Mutational rounds on a nanobody against an iron-sulfur cluster assembly accessory protein

Target, an iron-sulfur cluster assembly accessory protein from a Gammaproteobacteria bacterium (possibly one domain of it): MSSSSQPITLTESAARQVAESAAQADIKDTALRFAVEKLDSGQFRYAMGFDDVNNESDLRYQSQGIDIVVAPDSIDLLDGTVMDYVELDNGEKQFVFLNPNDPNYSPASSS
Starting binder, a nanobody of 125 residues: DVQLVESGGGLVQPGGSLRLSCAASGRTGIFLTDGWFRQAPGKAREFVVAINLLGVTYDAVSLEGRFTISRDNAKNTVYLQINSLRPEDTAVYYCASSVRRRTLTSEDEEDYDYWGQGTLVTVSS

Here is the predicted structure of the unmutated complex.
Amino acid sequence: MSSSSQPITLTESAARQVAESAAQADIKDTALRFAVEKLDSGQFRYAMGFDDVNNESDLRYQSQGIDIVVAPDSIDLLDGTVMDYVELDNGEKQFVFLNPNDPNYSPASSS
Amino acid sequence: DVQLVESGGGLVQPGGSLRLSCAASGRTGIFLTDGWFRQAPGKAREFVVAINLLGVTYDAVSLEGRFTISRDNAKNTVYLQINSLRPEDTAVYYCASSVRRRTLTSEDEEDYDYWGQGTLVTVSS
């Protein structure tokens, strides 16, 4: 409901890592673009990167102080997604997409 | 002055694996995306896989996940792991880097600013 105008949100951990990466690369006035593609297999392919493209139809908002950009085609596929920055079992840290629309990520994927 | 140098190419058997390296020097600016492309004989150069400064990877769908990119920032080196090699994977493999902020469709070679000389991978038939 409240996330329909903000299809993807960041945890504080994810936002901190995004800001840190931008600062290390000396990137200013940064917007973070998200996209997702549903492949013919049904698998979701996520992409995320800093954005310098201006499209009037893009959805723009802030999450945790980070400017977010989502192309119209990705809004429905991303709806309800939380991006987190977590430590894996092997000790490496990475961004993860907690997306209820993605069958590979749902705890109840066996439905 | 940025230079990218690929290494690790060679002759491999079908079903085998190979790891390519791309060493960068002179990298003092902002690089937003590092990627791998390949060019088979008589074909256009095509996108293989990329990684951005946030560590997010994306690959060409037609390659069925057999190509994995990784990066070691301490060595300023990008790697391409190629598994389950097939004769159609025979190509010159190029690494490339972009200093531009781009949309998530940075599969176009025109979005990359720096290119290596390429390393040949030959998969015997």
């Amino acid at each position: 409901m409240s996330s329909s105008s903000q299809p993807i949100t960041l945890t504080e951990s994810a936002a901190r890592q995004v800001a840190e990466s931008a600062a290390q690369a000396d990137i200013k006035d940064t917007a973070l673009r998200f996209a997702v593609e549903k492949l013919d297999s049904g698998q979701f392919r996520y992409a995320m990167g800093f954005d310098d493209v201006n499209n009037e139809s893009d959805l723009r908002y802030q999450s945790q102080g980070i400017d977010i950009v989502v192309a119209p085609d990705s809004i429905d596929l991303l709806d309800g997604t939380v991006m987190d920055y977590v430590e894996l079992d092997n000790g490496e840290k990475q961004f993860v997409f907690l997306n209820p629309n993605d069958p590979n990520y749902s705890p109840a994927s066996s439905s | 002055d940025v230079q990218l140098v690929e290494s690790g190419g060679g002759l491999v058997q079908p079903g085998g694996s190979l790891r390519l390296s791309c060493a960068a020097s002179g990298r003092t600016g902002i690089f937003l995306t590092d990627g791998w492309f390949r060019q088979a004989p008589g074909k256009a150069r095509e996108f293989v896989v990329a990684i951005n400064l946030l560590g997010v990877t994306y690959d060409a769908v037609s390659l069925e996940g057999r190509f994995t990119i990784s990066r070691d920032n301490a060595k300023n080196t990008v790697y391409l792991q190629i598994n389950s090699l097939r004769p159609e994977d025979t190509a010159v493999y190029y690494c490339a880097s972009s200093v531009r902020r781009r949309t998530l469709t940075s599969e176009d070679e025109e979005d990359y600013d720096y290119w290596g000389q390429g390393t040949l991978v030959t998969v015997s038939s």

Residues were numbered sequentially along each chain. The site on the target combined helix residues V18, S21 and A25, the loop I27 to T30, and strand residues including L32, R33, E37, L39 and the run from R45 to D51, with D52, V53 and F95 close by. It was therefore largely greasy, with charges of both signs around it. In the starting model, CDR2 of the binder supplied L53, L54 and V56 against F50, M48 and F95 of the target, while N52 made a side-chain hydrogen bond to the backbone of M48. From CDR3, R101 lay by K28 and D52, L104 covered R33, A35, A47 and M48, and E107 formed a salt bridge with R45. I30 in CDR1 touched D26 and I27.

All structures were predicted, and each verdict on binding is a score computed from them, not a measurement. Each round was compared with the best design so far, called the template.

Round 1 combined L54H and R101Y. L54 of the binder had sat against M48, F50 and F95 of the target; R101 had made a side-chain hydrogen bond to the backbone of K28 and a backbone hydrogen bond to D52. The double mutant was far inferior by the score, and the template was kept. Neither new side chain could be placed reliably. A likely reason is that polar histidine suits a greasy pocket poorly, though the loss of the arginine could equally have contributed.

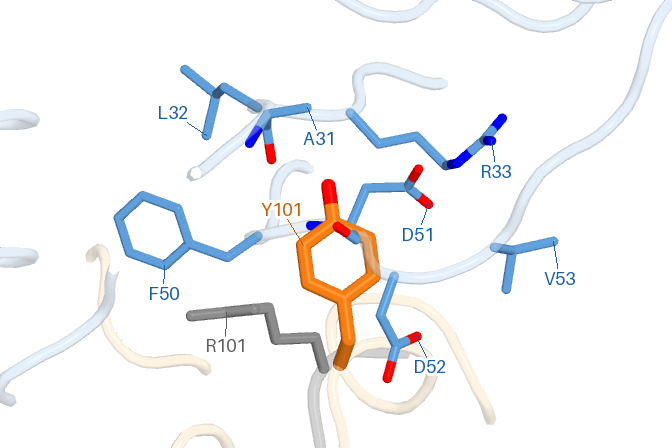
Round 1, R101Y laid onto the earlier design's pose, near F50, D51, D52 and V53 of the target; old side chain gray, new one orange, target residues blue. Throughout, dashed lines are the polar contacts of just the one model drawn; the discussion ignores those that don't recur across predictions.

Round 2 paired I30A with R102Y. I30 had touched D26 and I27, and R102 had only grazed F50 and D52. The pair was predicted to be harmless, scoring about the same as the template, which stayed in place. A30 retained only a slight contact with Q24, Y102 settled against D51, and the side-chain hydrogen bond from R101 to K28 disappeared. Perhaps the contact gained by the tyrosine offset what the alanine gave up.

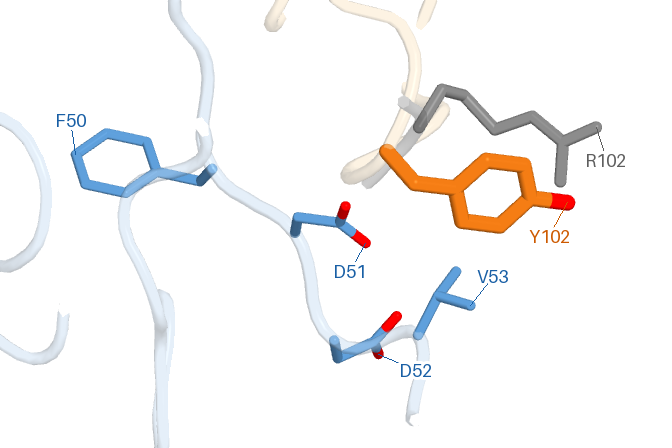
Round 2, R102Y near F50, D51, D52 and V53 of the target.

Round 3 tested L53S alone, at a CDR2 position where leucine had rested on F50. By the score this was neither superior nor inferior to the template, so the template did not change. S53 made only light contact with S21, A25, I27 and F50, while V61 lost L39 and R101 lost its bond to K28. The contacts do not explain why these losses went unpunished; possibly L53 had contributed little.

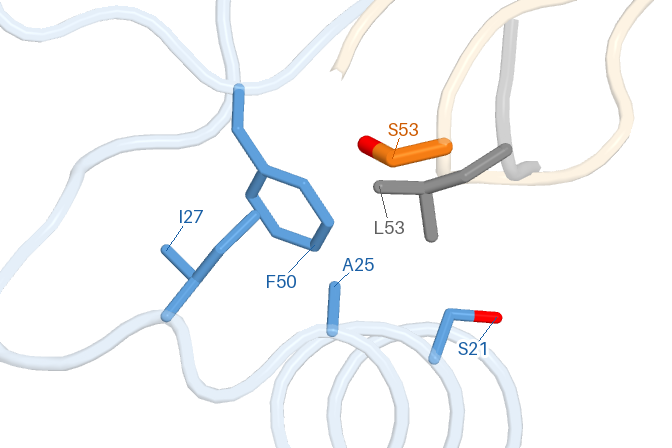
Round 3, L53S near S21, A25, I27 and F50 of the target.

Round 4 introduced I30L, V56W, R101W and R102Y together. Before the change, I30 touched D26 and I27, V56 lay on M48, R101 bonded to K28 and D52, and R102 merely skimmed F50 and D52. The combination was predicted to impair binding severely, and it was dropped. None of the four new residues had a trustworthy position. Three large aromatic side chains arriving at once may have been too bulky for the site, but the round cannot single out one of them.

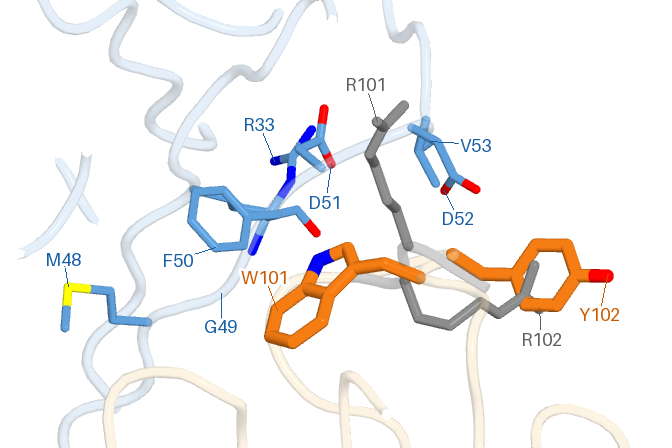
Round 4, R101W and R102Y laid onto the earlier design's pose, near R33, F50, D51 and D52 of the target.

Round 5 joined L53G to D59L. L53 had leaned on F50, and D59 had made a backbone hydrogen bond to R45. This was a poorer predicted binder than the template, which was retained. The model gave no dependable contacts for either new residue. Since serine at 53 had been tolerated, the loss of a negative charge near R45 is a plausible cause, but glycine's flexibility cannot be excluded.

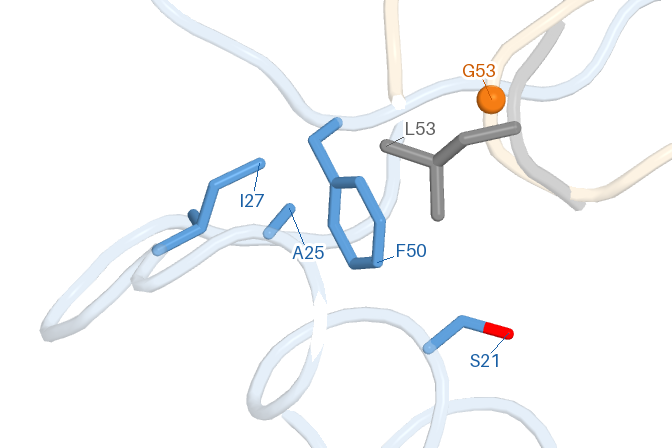
Round 5, L53G near S21, A25, I27 and F50 of the target.

Round 6 changed the neighboring leucines, as L53Y and L54H. In the template, L53 met F50 and L54 met M48, F50 and F95. The result was far inferior by the score, leaving the template as it was. Neither replacement was confidently positioned. As in round 1, polar histidine among greasy target residues offers a reasonable explanation, although the tyrosine's share is unknown.

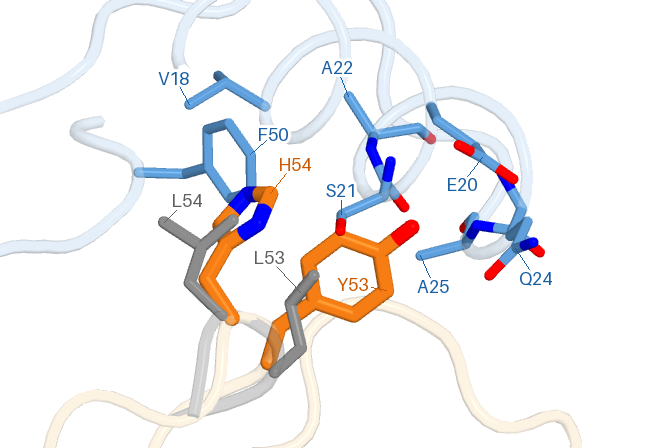
Round 6, L53Y and L54H laid onto the earlier design's pose, near V18, S21, A25 and F50 of the target.

Round 7 was the single mutation V56F. The valine had touched only M48. The mutant was superior by the score and became the new template. F56 reached Y46, A47, M48 and F97, so the probable benefit was a larger greasy surface against this strand.

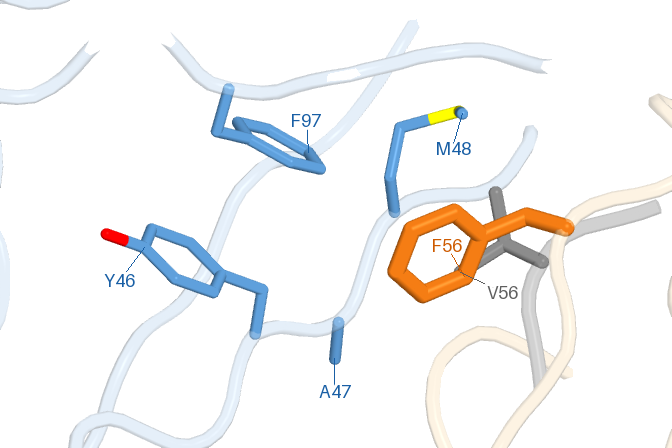
Round 7, V56F near Y46, A47, M48 and F97 of the target.

Round 8 made Y58D, also in CDR2, where the tyrosine had scarcely met Y46. The mutation was predicted to be harmful, and F56 was carried forward without it. D58 did form a salt bridge with R45, so the listed contacts do not account for the drop. One possibility is that the short aspartate lacked the tyrosine's reach.

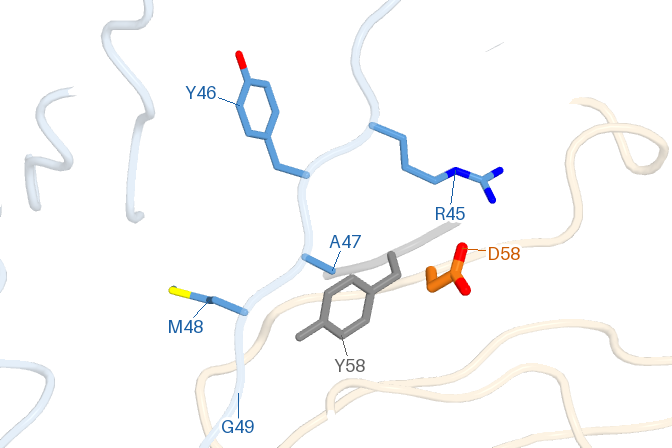
Round 8, Y58D near R45, Y46, A47 and M48 of the target.

Round 9 combined N52G, Y58V, D59S and E107D. N52 had held the backbone of M48 through its side chain, Y58 and D59 had made minor contacts with Y46 and R45, and E107 had formed a salt bridge with R45. Binding was predicted to be strongly impaired, and the template stood. No new contact could be assigned with confidence. All four side chains became smaller, which may have left the polar part of the interface short of partners; the individual effects remain unresolved.

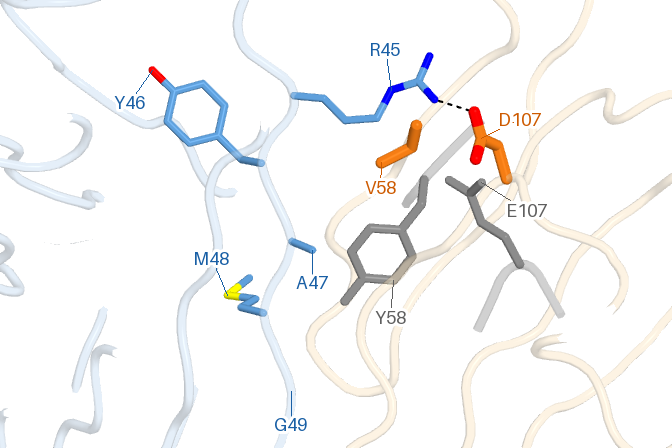
Round 9, Y58V and E107D near R45, Y46, A47 and M48 of the target.

Round 10 tried L53V with L104I. L53 had touched A25 and F50, and L104 had covered R33, A47 and M48. The pair was a better predicted binder and replaced the template. V53 kept F50, I104 added G49 to its previous contacts, L54 gained S21 and G49, and Y58 gained Y46. Both substitutions preserved greasy character while changing shape, which may have improved the fit, but their effects cannot be separated.

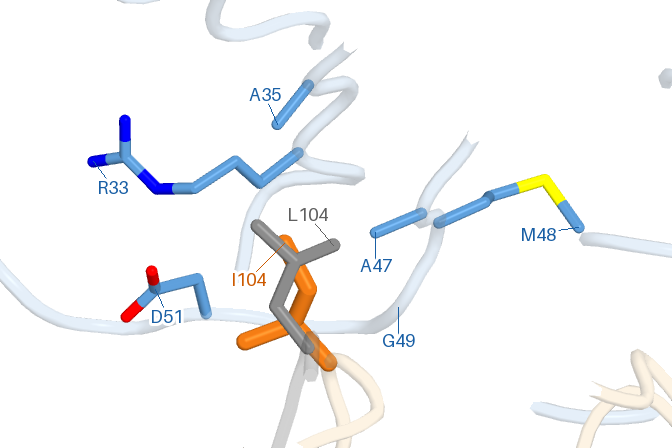
Round 10, L104I near R33, A47, M48 and G49 of the target.

Round 11 brought D34S, Y58R, R101K and T105L. D34 had no steady target contact, Y58 had a hydrogen bond to R45 and touched R45, Y46 and A47, R101 brushed I27 and F50, and T105 slightly met A47. Together they were predicted to improve binding, and all four were carried forward. R58 formed a salt bridge with E37 despite lying close to the like-charged R45. K101 made light contact with D26, F50 and D51, S34 and L105 had no steady contact, L32 gained A25, V61 lost L39 and R102 lost the target's V53. The new charge pair with E37 is the clearest candidate reason, though not an isolated one.

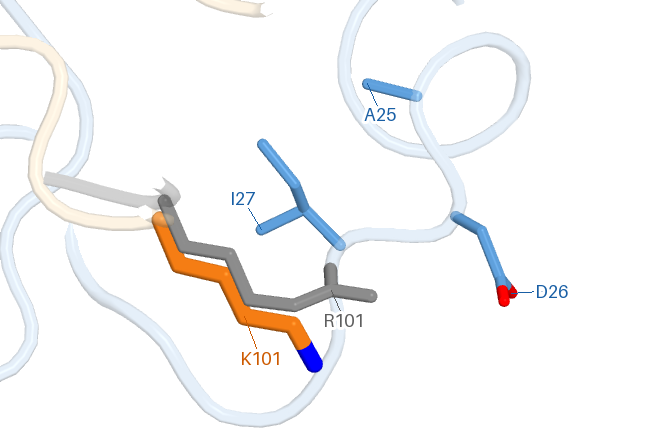
Round 11, R101K near A25, D26 and I27 of the target.

Round 12 set L32N beside F56I. L32 had touched A25 and I27, while F56 had spanned Y46, A47, M48 and F97. The double mutant was superior by the score and became the template. N32 now only skimmed A25 and I27, and I56 met M48 alone. Elsewhere, V61 regained L39, K101 formed a salt bridge with D52, and R102 no longer sat near the like-charged R33. These improved charge contacts may have outweighed the smaller contact at 56.

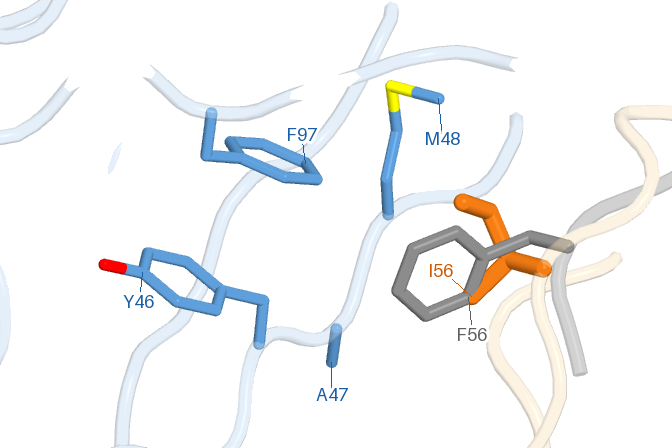
Round 12, F56I near Y46, A47, M48 and F97 of the target.

Round 13 tested L54I and R102K. L54 had by now reached V18, M48, G49, F50 and F95, and R102 touched D51 and the target's V53 with a salt bridge to D51. The change was inferior by the score, so both original residues stayed. I54 lost V18, K102 only grazed F50 and D51, and K101 lost its salt bridge with D52. The loss of two charge pairs is a likely cause, with an uncertain contribution from position 54.

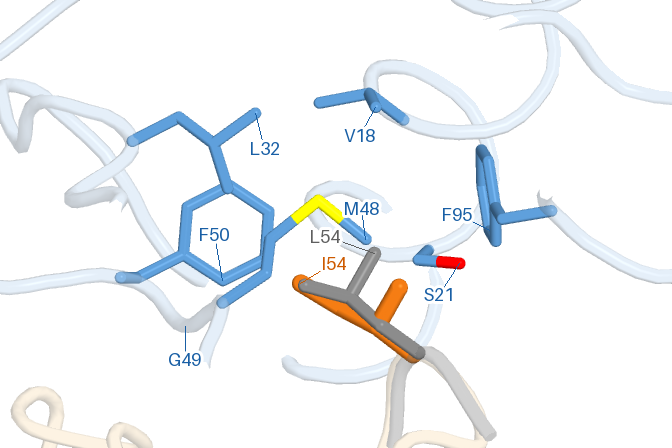
Round 13, L54I near V18, M48, G49, F50 and F95 of the target.

Round 14 placed V53H with R102F. The binder's V53 had rested on F50, and R102 had paired with D51. The result was a far poorer predicted binder, and the template was unchanged. Neither new residue was placed securely. Phenylalanine cannot replace arginine's charge beside D51, which may explain much of the loss. R102Y had been tolerated in round 2, but there the arginine had no salt bridge to lose.

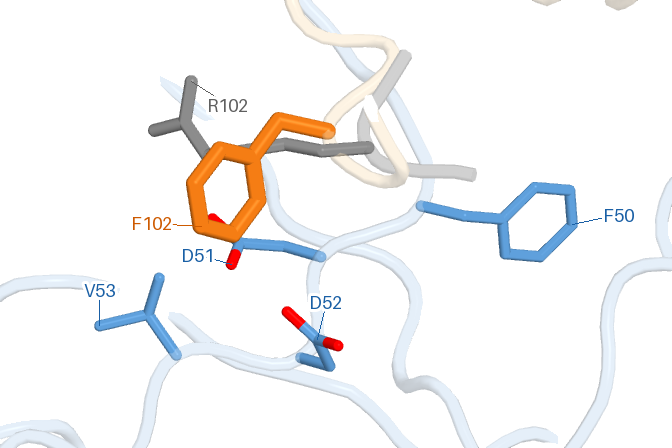
Round 14, R102F near F50, D51, D52 and V53 of the target.

Round 15 substituted N52W and L54Y. N52 had bonded to the backbone of M48, and L54 had filled the space among V18, M48, G49, F50 and F95. The pair was predicted to be severely harmful and was not kept. No reliable contacts emerged for either aromatic residue. Their bulk was probably poorly suited to positions occupied by smaller side chains.

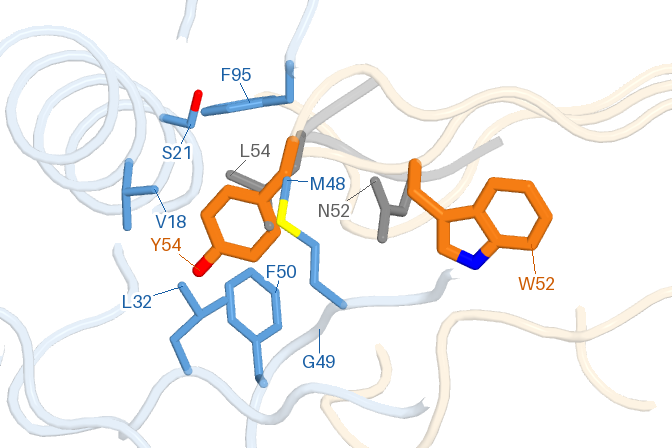
Round 15, L54Y and N52W near V18, M48, G49, F50 and F95 of the target.

Round 16 shortened the same stretch with N52S and V53A. N52 had made its hydrogen bond to M48, and V53 had covered F50. By the score the mutant was far inferior, and the template remained. S52 barely met M48, and A53 had only faint contact with S21, A25 and F50. R27 and I30 gained contacts with A25 and Q24, but the R58 to E37 salt bridge and the backbone pairing of T103 with F50 were lost. Smaller side chains may have left this part of CDR2 weakly anchored.

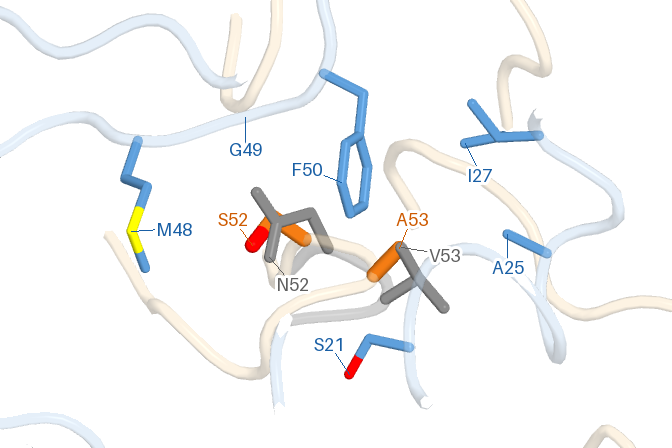
Round 16, V53A and N52S near S21, A25, M48 and F50 of the target.

Round 17 paired I56G with D59I. I56 had touched M48, and D59 had made a backbone hydrogen bond to R45. Binding was predicted to be impaired, and the template was retained. Neither new residue held a steady target contact, and the salt bridge from R58 to E37 was also lost. Glycine offers no side chain to cover M48, a plausible reason, although D59I may have contributed.

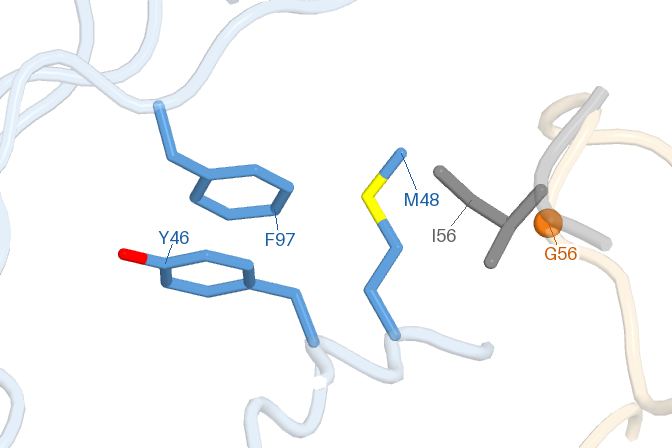
Round 17, I56G near Y46, M48 and F97 of the target.

The best design was therefore the product of round 12. It carried L32N, D34S, L53V, V56I, Y58R, R101K, L104I and T105L, and was far superior to the starting binder by the score, with a confidently predicted interface.

Best design: DVQLVESGGGLVQPGGSLRLSCAASGRTGIFNTSGWFRQAPGKAREFVVAINVLGITRDAVSLEGRFTISRDNAKNTVYLQINSLRPEDTAVYYCASSVRKRTILSEDEEDYDYWGQGTLVTVSS

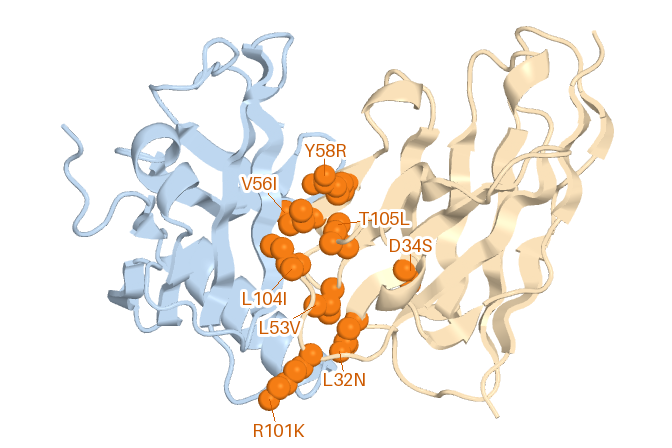
The whole final complex, target pale blue and binder pale orange, with side chains that differ from the start as orange spheres.

Taken together, the predictions favor a binder whose CDR2 presents a compact greasy surface to M48, F50 and F95 of the target. Position 54 favored leucine: histidine, tyrosine and isoleucine all appeared in poorer designs, always with a partner mutation. Position 56 favored a greasy side chain larger than valine; phenylalanine helped alone, isoleucine did well alongside L32N, and glycine and tryptophan appeared in losing combinations. Position 53 was more permissive, since serine was neutral and valine belonged to an improved pair. At 104, leucine and isoleucine both served against R33, A47 and M48.

Polar contacts framed this surface. Asparagine at 52 appeared worth keeping for its bond to the backbone of M48, as glycine, tryptophan and serine there all came in far poorer combinations. Aspartate at 59 was likewise never replaced without a loss, though never tested alone. At 58, a long side chain seemed preferable, with arginine able to pair with E37, whereas aspartate was harmful by itself. In CDR3, positive charges at 101 and 102 suited D52 and D51. The predictions advise against polar or bulky aromatic residues at 54, against stripping 52 and 53 down together, and against giving up the charge at 102 once it is paired with D51.